Designing a minibinder against an AMP-binding enzyme C-terminal domain

This site asks a binder to cover a chemically mixed surface, where acidic and basic side chains lie among small nonpolar patches and exposed backbone. Burying nonpolar groups is generally favorable, but a polar group stripped of water needs a new partner. The target is an AMP-binding enzyme C-terminal domain-containing protein from Pseudomonadota, and the binder is a 70-residue minibinder.

Target sequence: MNVSGHRLGTAELDSALVSHPDVAEAAVVGYPHDIKGEAIYVYVTPMDGVELAANATELLKQHVRVEMGPVATPELIQWVDALPKTRSGKIMRRILRKIAADDFGNLGDTSTLNDPSVVDVLIEGRLNRTDS

Starting binder: DIRRFIRALSTAELRRLKRRLQKLHIAVTVILEYDDESPDDTPEEIFYYRLYDMIKYLLRAVRAELRRRQ

Structure prediction before any mutation:
């Protein structure tokens, strides 16, 4: 969760996620949750050439539970083909945070992303949709 | 050849190296997360992203070797 003084906790979770052999990249954000107040939303990309098993999400959650315990276990894991990045590979977590919070009208300037179309794909794949 | 070097280390040395690389990985990730509001890529940001990728690659190699020894 990203609260002042808590950024190290999300970095540890990022490191735990990418330690899984099937995960190429990970980005961790918080999102509003009806019961918890704020819960963990994770975006992950698979390693090149990996075909994900049907239970890949549950396996990844268990991997995190072993590494960091149950409180840090992500509520939602969205497997994606790409993350919103600059040309240098900087993952724009601000955009991911706003998508997870259902705040699409306030994404800011997406024209500096290497591939702005990734944003539409991420929105369409949201796991916490209330209007699905 | 980094893979040959990793295979030459003892299991205890590999576990120690893994622990140190994990700490470095987290530290670099904190640096990168502080600057996630700007789209501008400075030479320092590019350096840290390359360092992040290098550490991730090394950790994968160390972890793979530890699994092979199990």
């Amino acid at each position: 969760m990203n609260v002042s003084g808590h950024r190290l906790g999300t970095a540890e979770l990022d490191s735990a996620l990418v330690s899984h052999p099937d995960v190429a990249e990970a980005a961790v954000v918080g999102y509003p949750h009806d019961i918890k107040g704020e819960a963990i939303y994770v975006y992950v990309t698979p390693m090149d050439g990996v075909e994900l098993a049907a239970n890949a999400t549950e396996l990844l959650k268990q991997h995190v539970r072993v590494e960091m315990g149950p409180v840090a276990t992500p509520e939602l894991i969205q497997w994606v083909d790409a993350l919103p990045k600059t040309r240098s590979g900087k993952i724009m977590r601000r955009i991911l945070r706003k998508i997870a919070a259902d705040d699409f009208g306030n994404l800011g300037d997406t024209s500096t992303l290497n591939d702005p179309s990734v944003v539409d794909v991420l929105i369409e794949g949201r796991l916490n949709r209330t209007d699905s | 050849d980094i893979r040959r070097f990793i295979r030459a280390l003892s299991t205890a040395e590999l576990r120690r190296l893994k622990r140190r690389l994990q700490k470095l990985h987290i530290a670099v990730t904190v640096i990168l997360e502080y600057d996630d509001e700007s789209p501008d890529d400075t030479p320092e940001e590019i350096f840290y992203y390359r360092l992040y990728d290098m550490i991730k690659y090394l950790l994968r190699a160390v972890r793979a070797e530890l699994r092979r020894r199990q």

All structures and binding outcomes here are computational estimates, and none has been measured. The binder meets the target with helix 2, helix 3 and the loop between them. Each variant is made from, and compared with, the baseline, the best design so far. Target residues are always labeled as such, and all others are the binder's.

In the first variant, Y34->K in helix 2 and D40->E in the loop leave the binder's predicted stickiness about the same. Y34 rests against target R7 and D40 grazes target K90, whereas neither new side chain finds a steady partner. Those contacts appear dispensable, and the starting design remains the baseline.

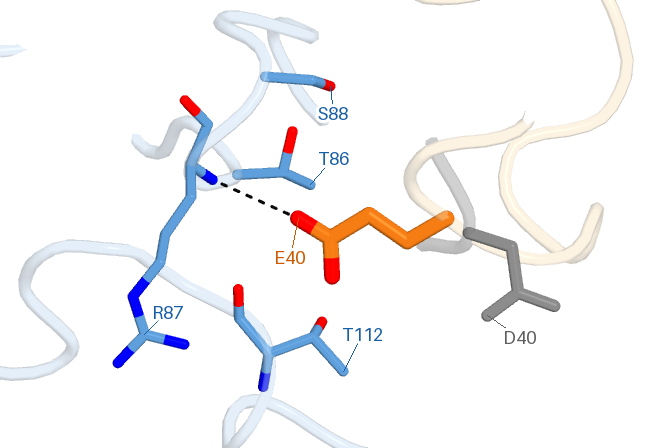
D40->E is shown with the old side chain in gray, the new one in orange, and target T86, R87, S88 and T112 in blue. In every panel, a dashed line is a polar contact in that particular model; the text follows the consensus of the predictions, so the two can differ.

For K56->M in helix 3, predicted affinity improves on the baseline. Methionine keeps lysine's contact with target V18 but gives up its hydrogen bond to the backbone of target A24, which R60 takes over, leaving target V23. An uncharged, flexible chain is plausibly cheaper to bury against valine. M56 is carried forward.

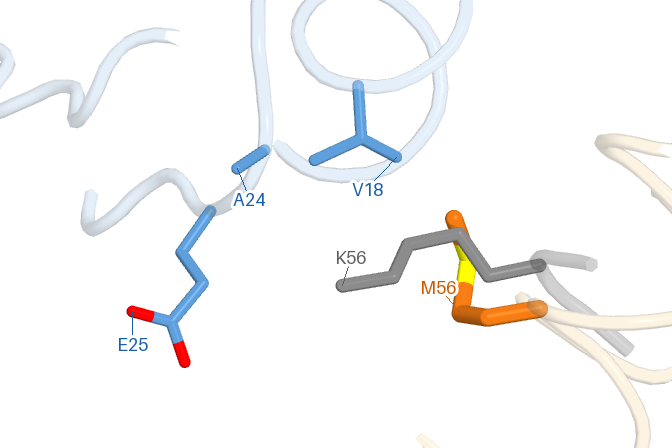
K56->M is shown with target V18, A24 and E25.

Carrying Q22->A and E33->H in helix 2 and R63->Q in helix 3, the binder is predicted to be weaker than the baseline. Position 22 stays marginal. H33 hydrogen-bonds to target T10, D14 and R93 but lacks glutamate's salt bridge to that arginine, while Q63 trades packing against target S19 for a bond to its backbone. The lost bridge may matter, though no replacement is isolated.

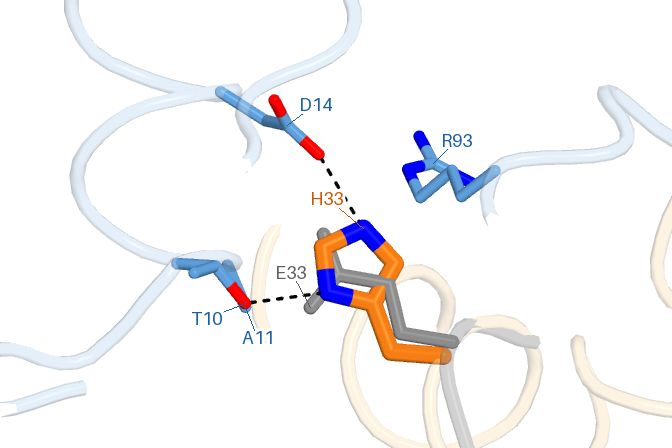
E33->H is shown with target T10, A11, D14 and R93.

Following E37->D in helix 2, the binder is expected to bind about as strongly as before. The shorter acid loses the salt bridge to target R97, suggesting that this pair adds little, as is common where water competes for both charges.

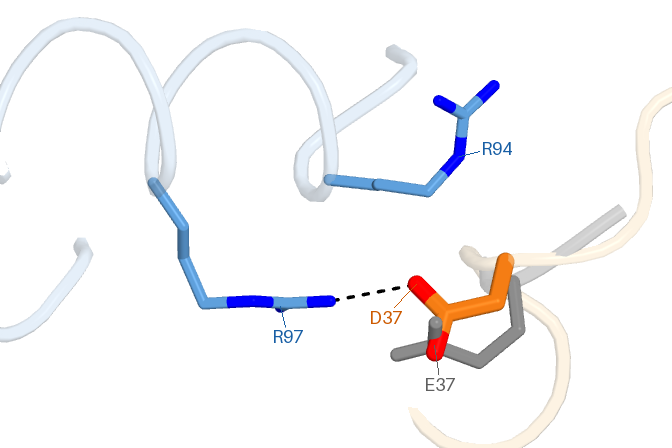
E37->D is shown with target R94 and R97.

Once H25->Y is made in helix 2, the modelled grip is about as tight as the baseline's. Tyrosine moves the hydrogen bond from target S15 to target D14 and also reaches target V18. The broader contact brings no evident benefit, so H25 stays.

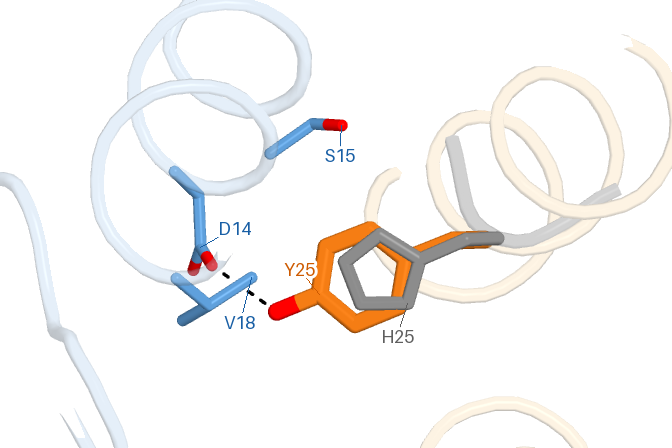
H25->Y is shown with target D14, S15 and V18.

Together, D36->P in helix 2 and R67->L in helix 3 render the binder less sticky in the prediction. Both original residues only skim the target, yet the binder shifts, losing the backbone hydrogen bonds from D35 and S38 to target K90 and the E37 salt bridge. Proline, which restricts the backbone, may distort the helix end.

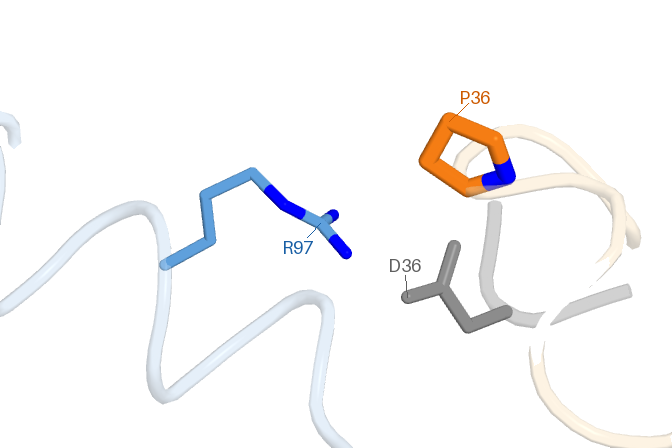
D36->P is shown near target R97, with the old binder laid onto the new pose.

With Y49->H in helix 3, computed affinity shows no real departure from the baseline. Tyrosine lies across target G89 and K90, while the smaller ring keeps only the lysine contact. That seems sufficient, but Y49 is retained.

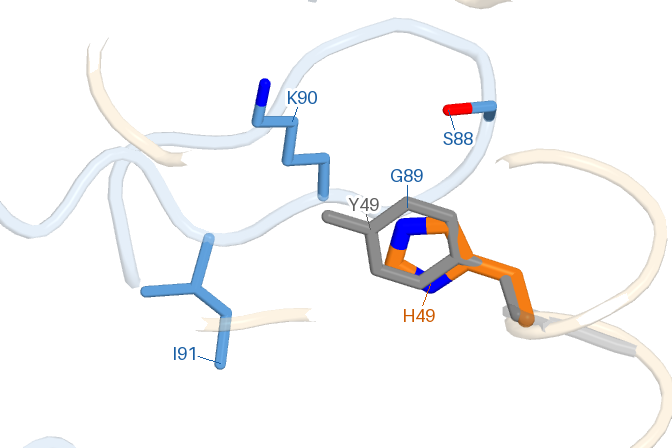
Y49->H is shown with target S88, G89, K90 and I91.

Carrying I26->H in helix 2 along with Y49->H, the binder is predicted to be far weaker. No reliable bound arrangement emerges, so the new contacts are unknown. Because Y49->H alone is tolerated, suspicion falls on position 26, where isoleucine sits against target E12 and S15. A polar ring may fit poorly there, although a joint effect remains possible.

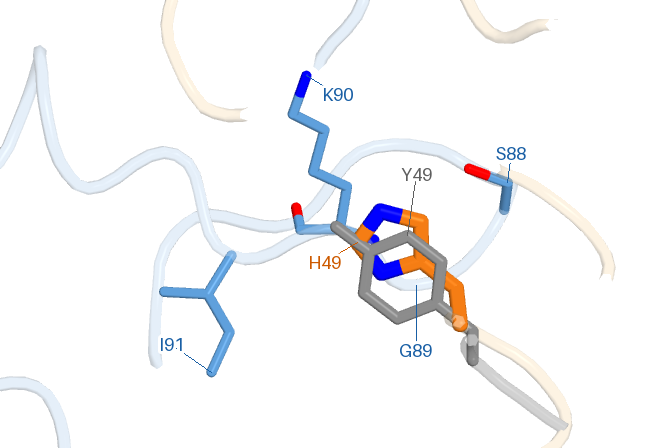
Y49->H, one of this pair, is shown with target S88, G89, K90 and I91.

Following D35->P and D36->A in helix 2 and E45->Q in helix 3, the binder is expected to bind more weakly. Target K90 loses its salt bridge with E45 and its backbone hydrogen bonds with D35 and S38, and E37 parts from target R97. Removing acids beside a basic patch could be responsible, as could the proline.

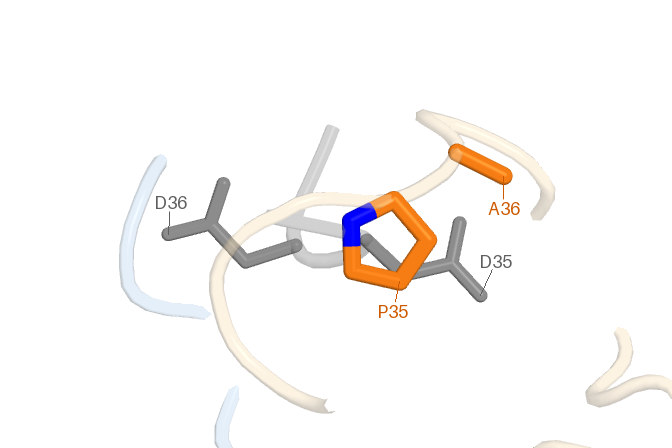
D35->P and D36->A are shown with the old binder laid onto the new pose and no target residue close enough to draw.

Once M56->I and R63->N are made in helix 3, the predicted grip is far looser. The old side chains lean on target V18 and S19 respectively, but the variant cannot be placed with confidence, so contacts offer no explanation. Isoleucine branches close to the backbone and asparagine has little reach, and either might spoil the fit.

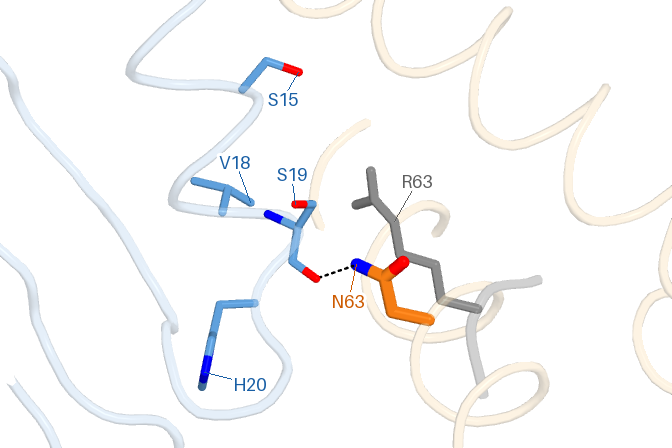
R63->N is shown with target S15, V18, S19 and H20.

On its own, E45->A renders the binder neither more nor less sticky in the model. Its salt bridge to target K90 disappears, while D36 gains a backbone hydrogen bond to that lysine and D40 bonds to target T86. This tolerance suggests that the earlier decline involving E45->Q owes more to positions 35 and 36.

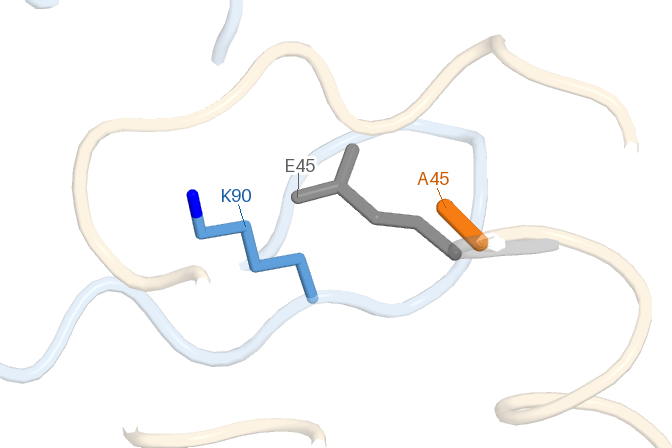
E45->A is shown with target K90.

For E37->K, predicted affinity stays level with the baseline. Reversing the charge removes the salt bridge to target R97, while D40 picks up one with target K90. The loop may compensate by rearranging, and position 37 again looks permissive.

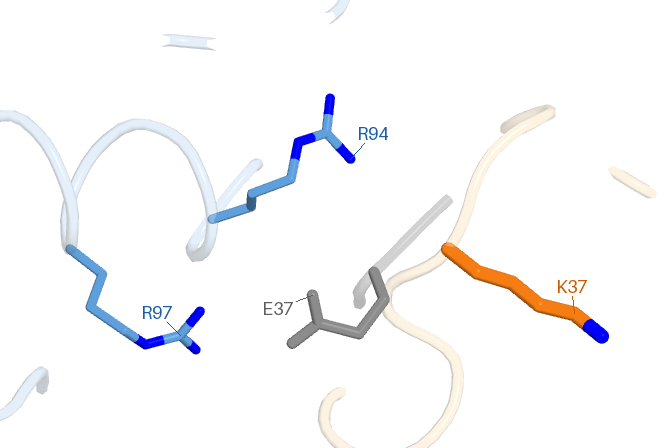
E37->K is shown with target R94 and R97.

Carrying P39->V and D41->E in the loop and R60->W in helix 3, the binder is computed to be weaker. Valine loses proline's contacts with target M92 and T112, though E41 still bonds to target S88. Tryptophan stays against target M47 but drops the bond to the backbone of target A24. E33 also loses its bridge to target R93, leaving several possible causes.

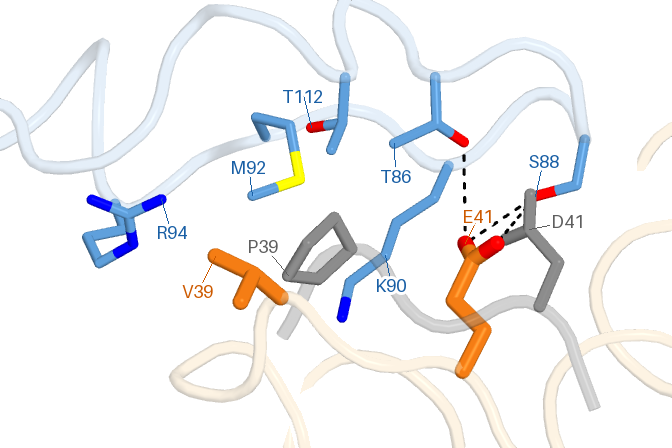
P39->V and D41->E are shown with target T86, S88, K90, M92, R94 and T112.

Following E37->D, R60->K and R63->H, the binder is predicted to bind more weakly. K60 touches target A24 and M47 without arginine's hydrogen bond, H63 adds a bond to the backbone of target S19, and the salt bridges at positions 37 and 45 lapse. Since E37->D alone is neutral, the helix 3 replacements are the likelier cause.

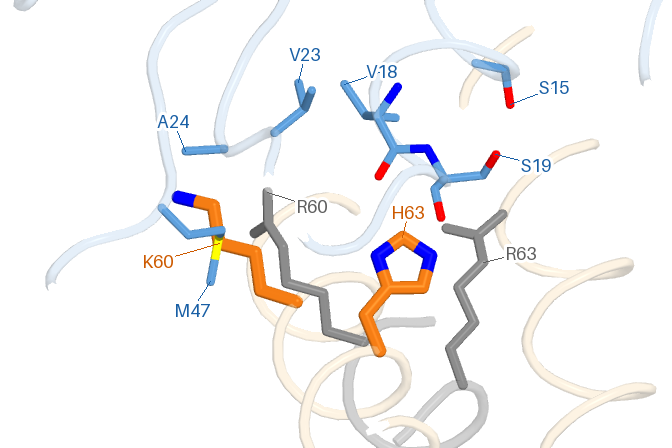
R60->K and R63->H are shown with target V18, S19, V23, A24 and M47.

Once D40->S and R63->Y are made, the binder is expected to grip about as tightly as the baseline. Serine loses only a glancing contact with target K90, and tyrosine rests on target S19 as arginine does. A positive charge at position 63 thus seems unnecessary for that contact.

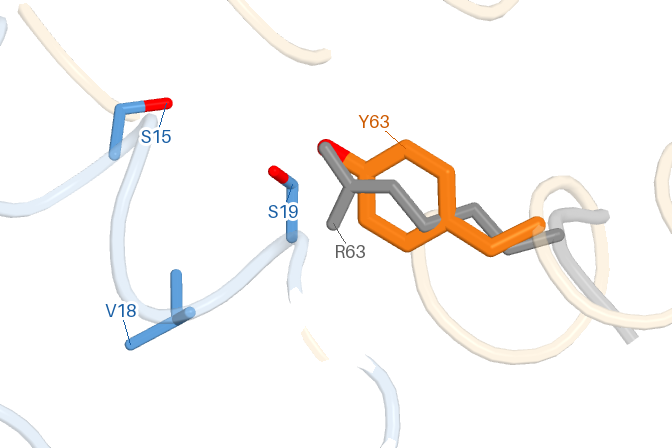
R63->Y is shown with target S15, V18 and S19.

In combination, D36->M and D41->T are predicted to render the binder less sticky. M36 only brushes target K90, T41 keeps the hydrogen bond to target S88 without the packing, and R60 leaves target M47. Both replacements remove negative charge near a basic patch, so weaker long-range attraction is a reasonable inference.

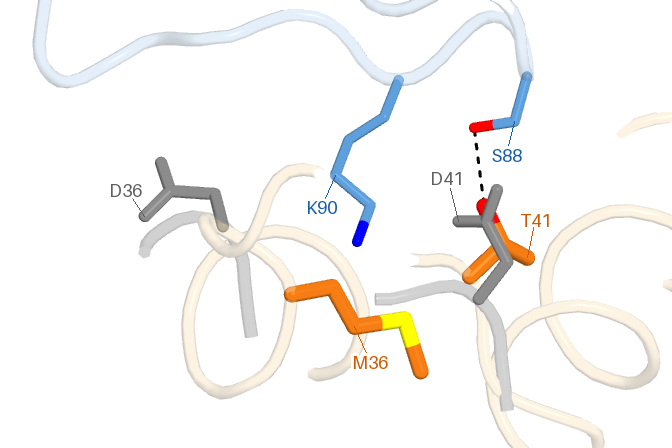
D36->M and D41->T are shown with target S88 and K90, with the old binder laid onto the new pose.

For Q22->L, E33->Y and R63->K, predicted affinity shows a large improvement over the baseline. Where glutamine hardly reaches target S15, L22 settles against target V18 and S19. Y33 gives up a salt bridge but removes an acid from beside target D14. It lies against target T10, D14 and R93, hydrogen-bonding to the latter two and to the backbone of target V28. K63 moves from target S19 to bond with the backbone of target V18, H20 and V23, whose carbonyl oxygens suit its ammonium group, and K18 now engages target S19.

Histidine at position 33 also removes the acid, yet belongs to a variant predicted to be weaker, so charge relief is unlikely to be the whole explanation. No replacement can be credited separately, and all three are carried forward.

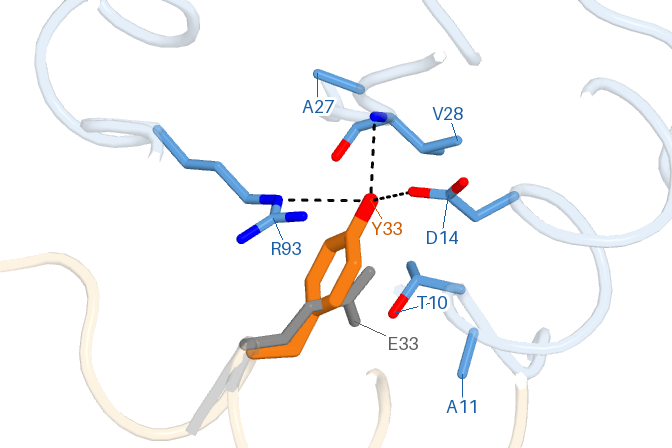
E33->Y is shown with target T10, A11, D14, A27, V28 and R93.

Carrying H25->L and T29->L in helix 2, the binder is predicted to be stronger than this new baseline. L25 gives up histidine's hydrogen bond to target S15 and contact with target D14, lying instead against target S15 and V18. L29 covers target A11 and D14, as threonine does. Leucine's nonpolar surface and preference for helices may both help, though the two positions are not separated. Both replacements are kept.

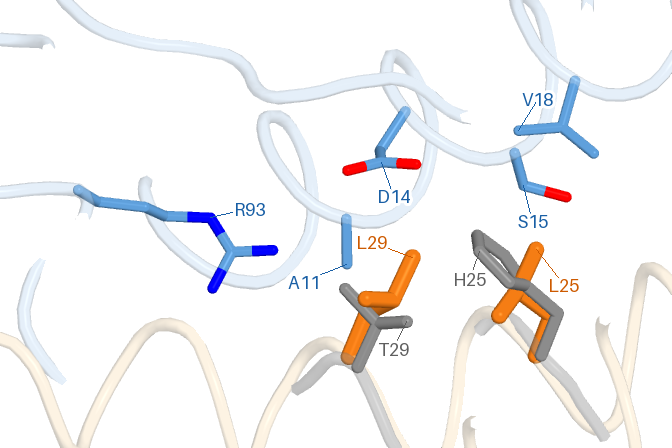
H25->L and T29->L are shown with target A11, D14, S15, V18 and R93.

The best design overall combines Q22->L, H25->L, T29->L, E33->Y, K56->M and R63->K. It is predicted to bind far better than the starting design, with a confidently modelled interface.

Final binder: DIRRFIRALSTAELRRLKRRLLKLLIAVLVILYYDDESPDDTPEEIFYYRLYDMIMYLLRAVKAELRRRQ

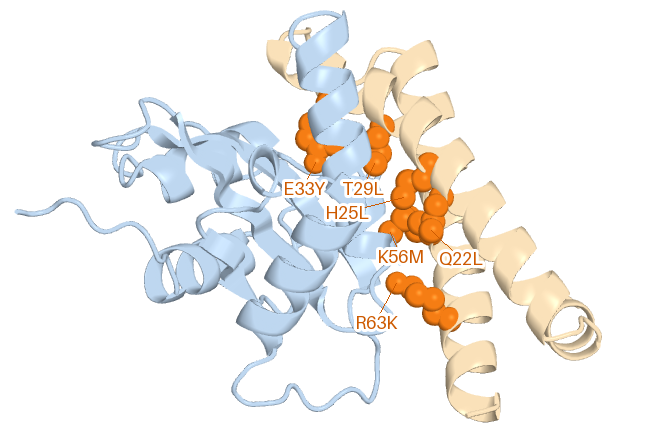
The final complex is shown with the target in pale blue, the binder in pale orange, and side chains that differ from the start as orange spheres.

The predictions favor a nonpolar face over the target helix bearing A11, S15 and V18, supplied by L22, L25, I26, L29 and M56. Around it, they favor side chains that reach polar partners: tyrosine at position 33 for target D14, R93 and the backbone of target V28, and lysine at position 63 for the backbone near target H20. R60 and the acids at positions 35, 36 and 41 look worth keeping. Apart from M56, these preferences rest on replacements made in groups.

The salt bridges from positions 37 and 45 appear individually optional. The changes to avoid, again judged from combinations, are histidine at position 26, proline at 35 or 36, isoleucine at 56 paired with asparagine at 63, and removal of several acids near target K90. Above all, the predictions favor covering the target helix closely while giving the polar groups around it hydrogen-bonding partners.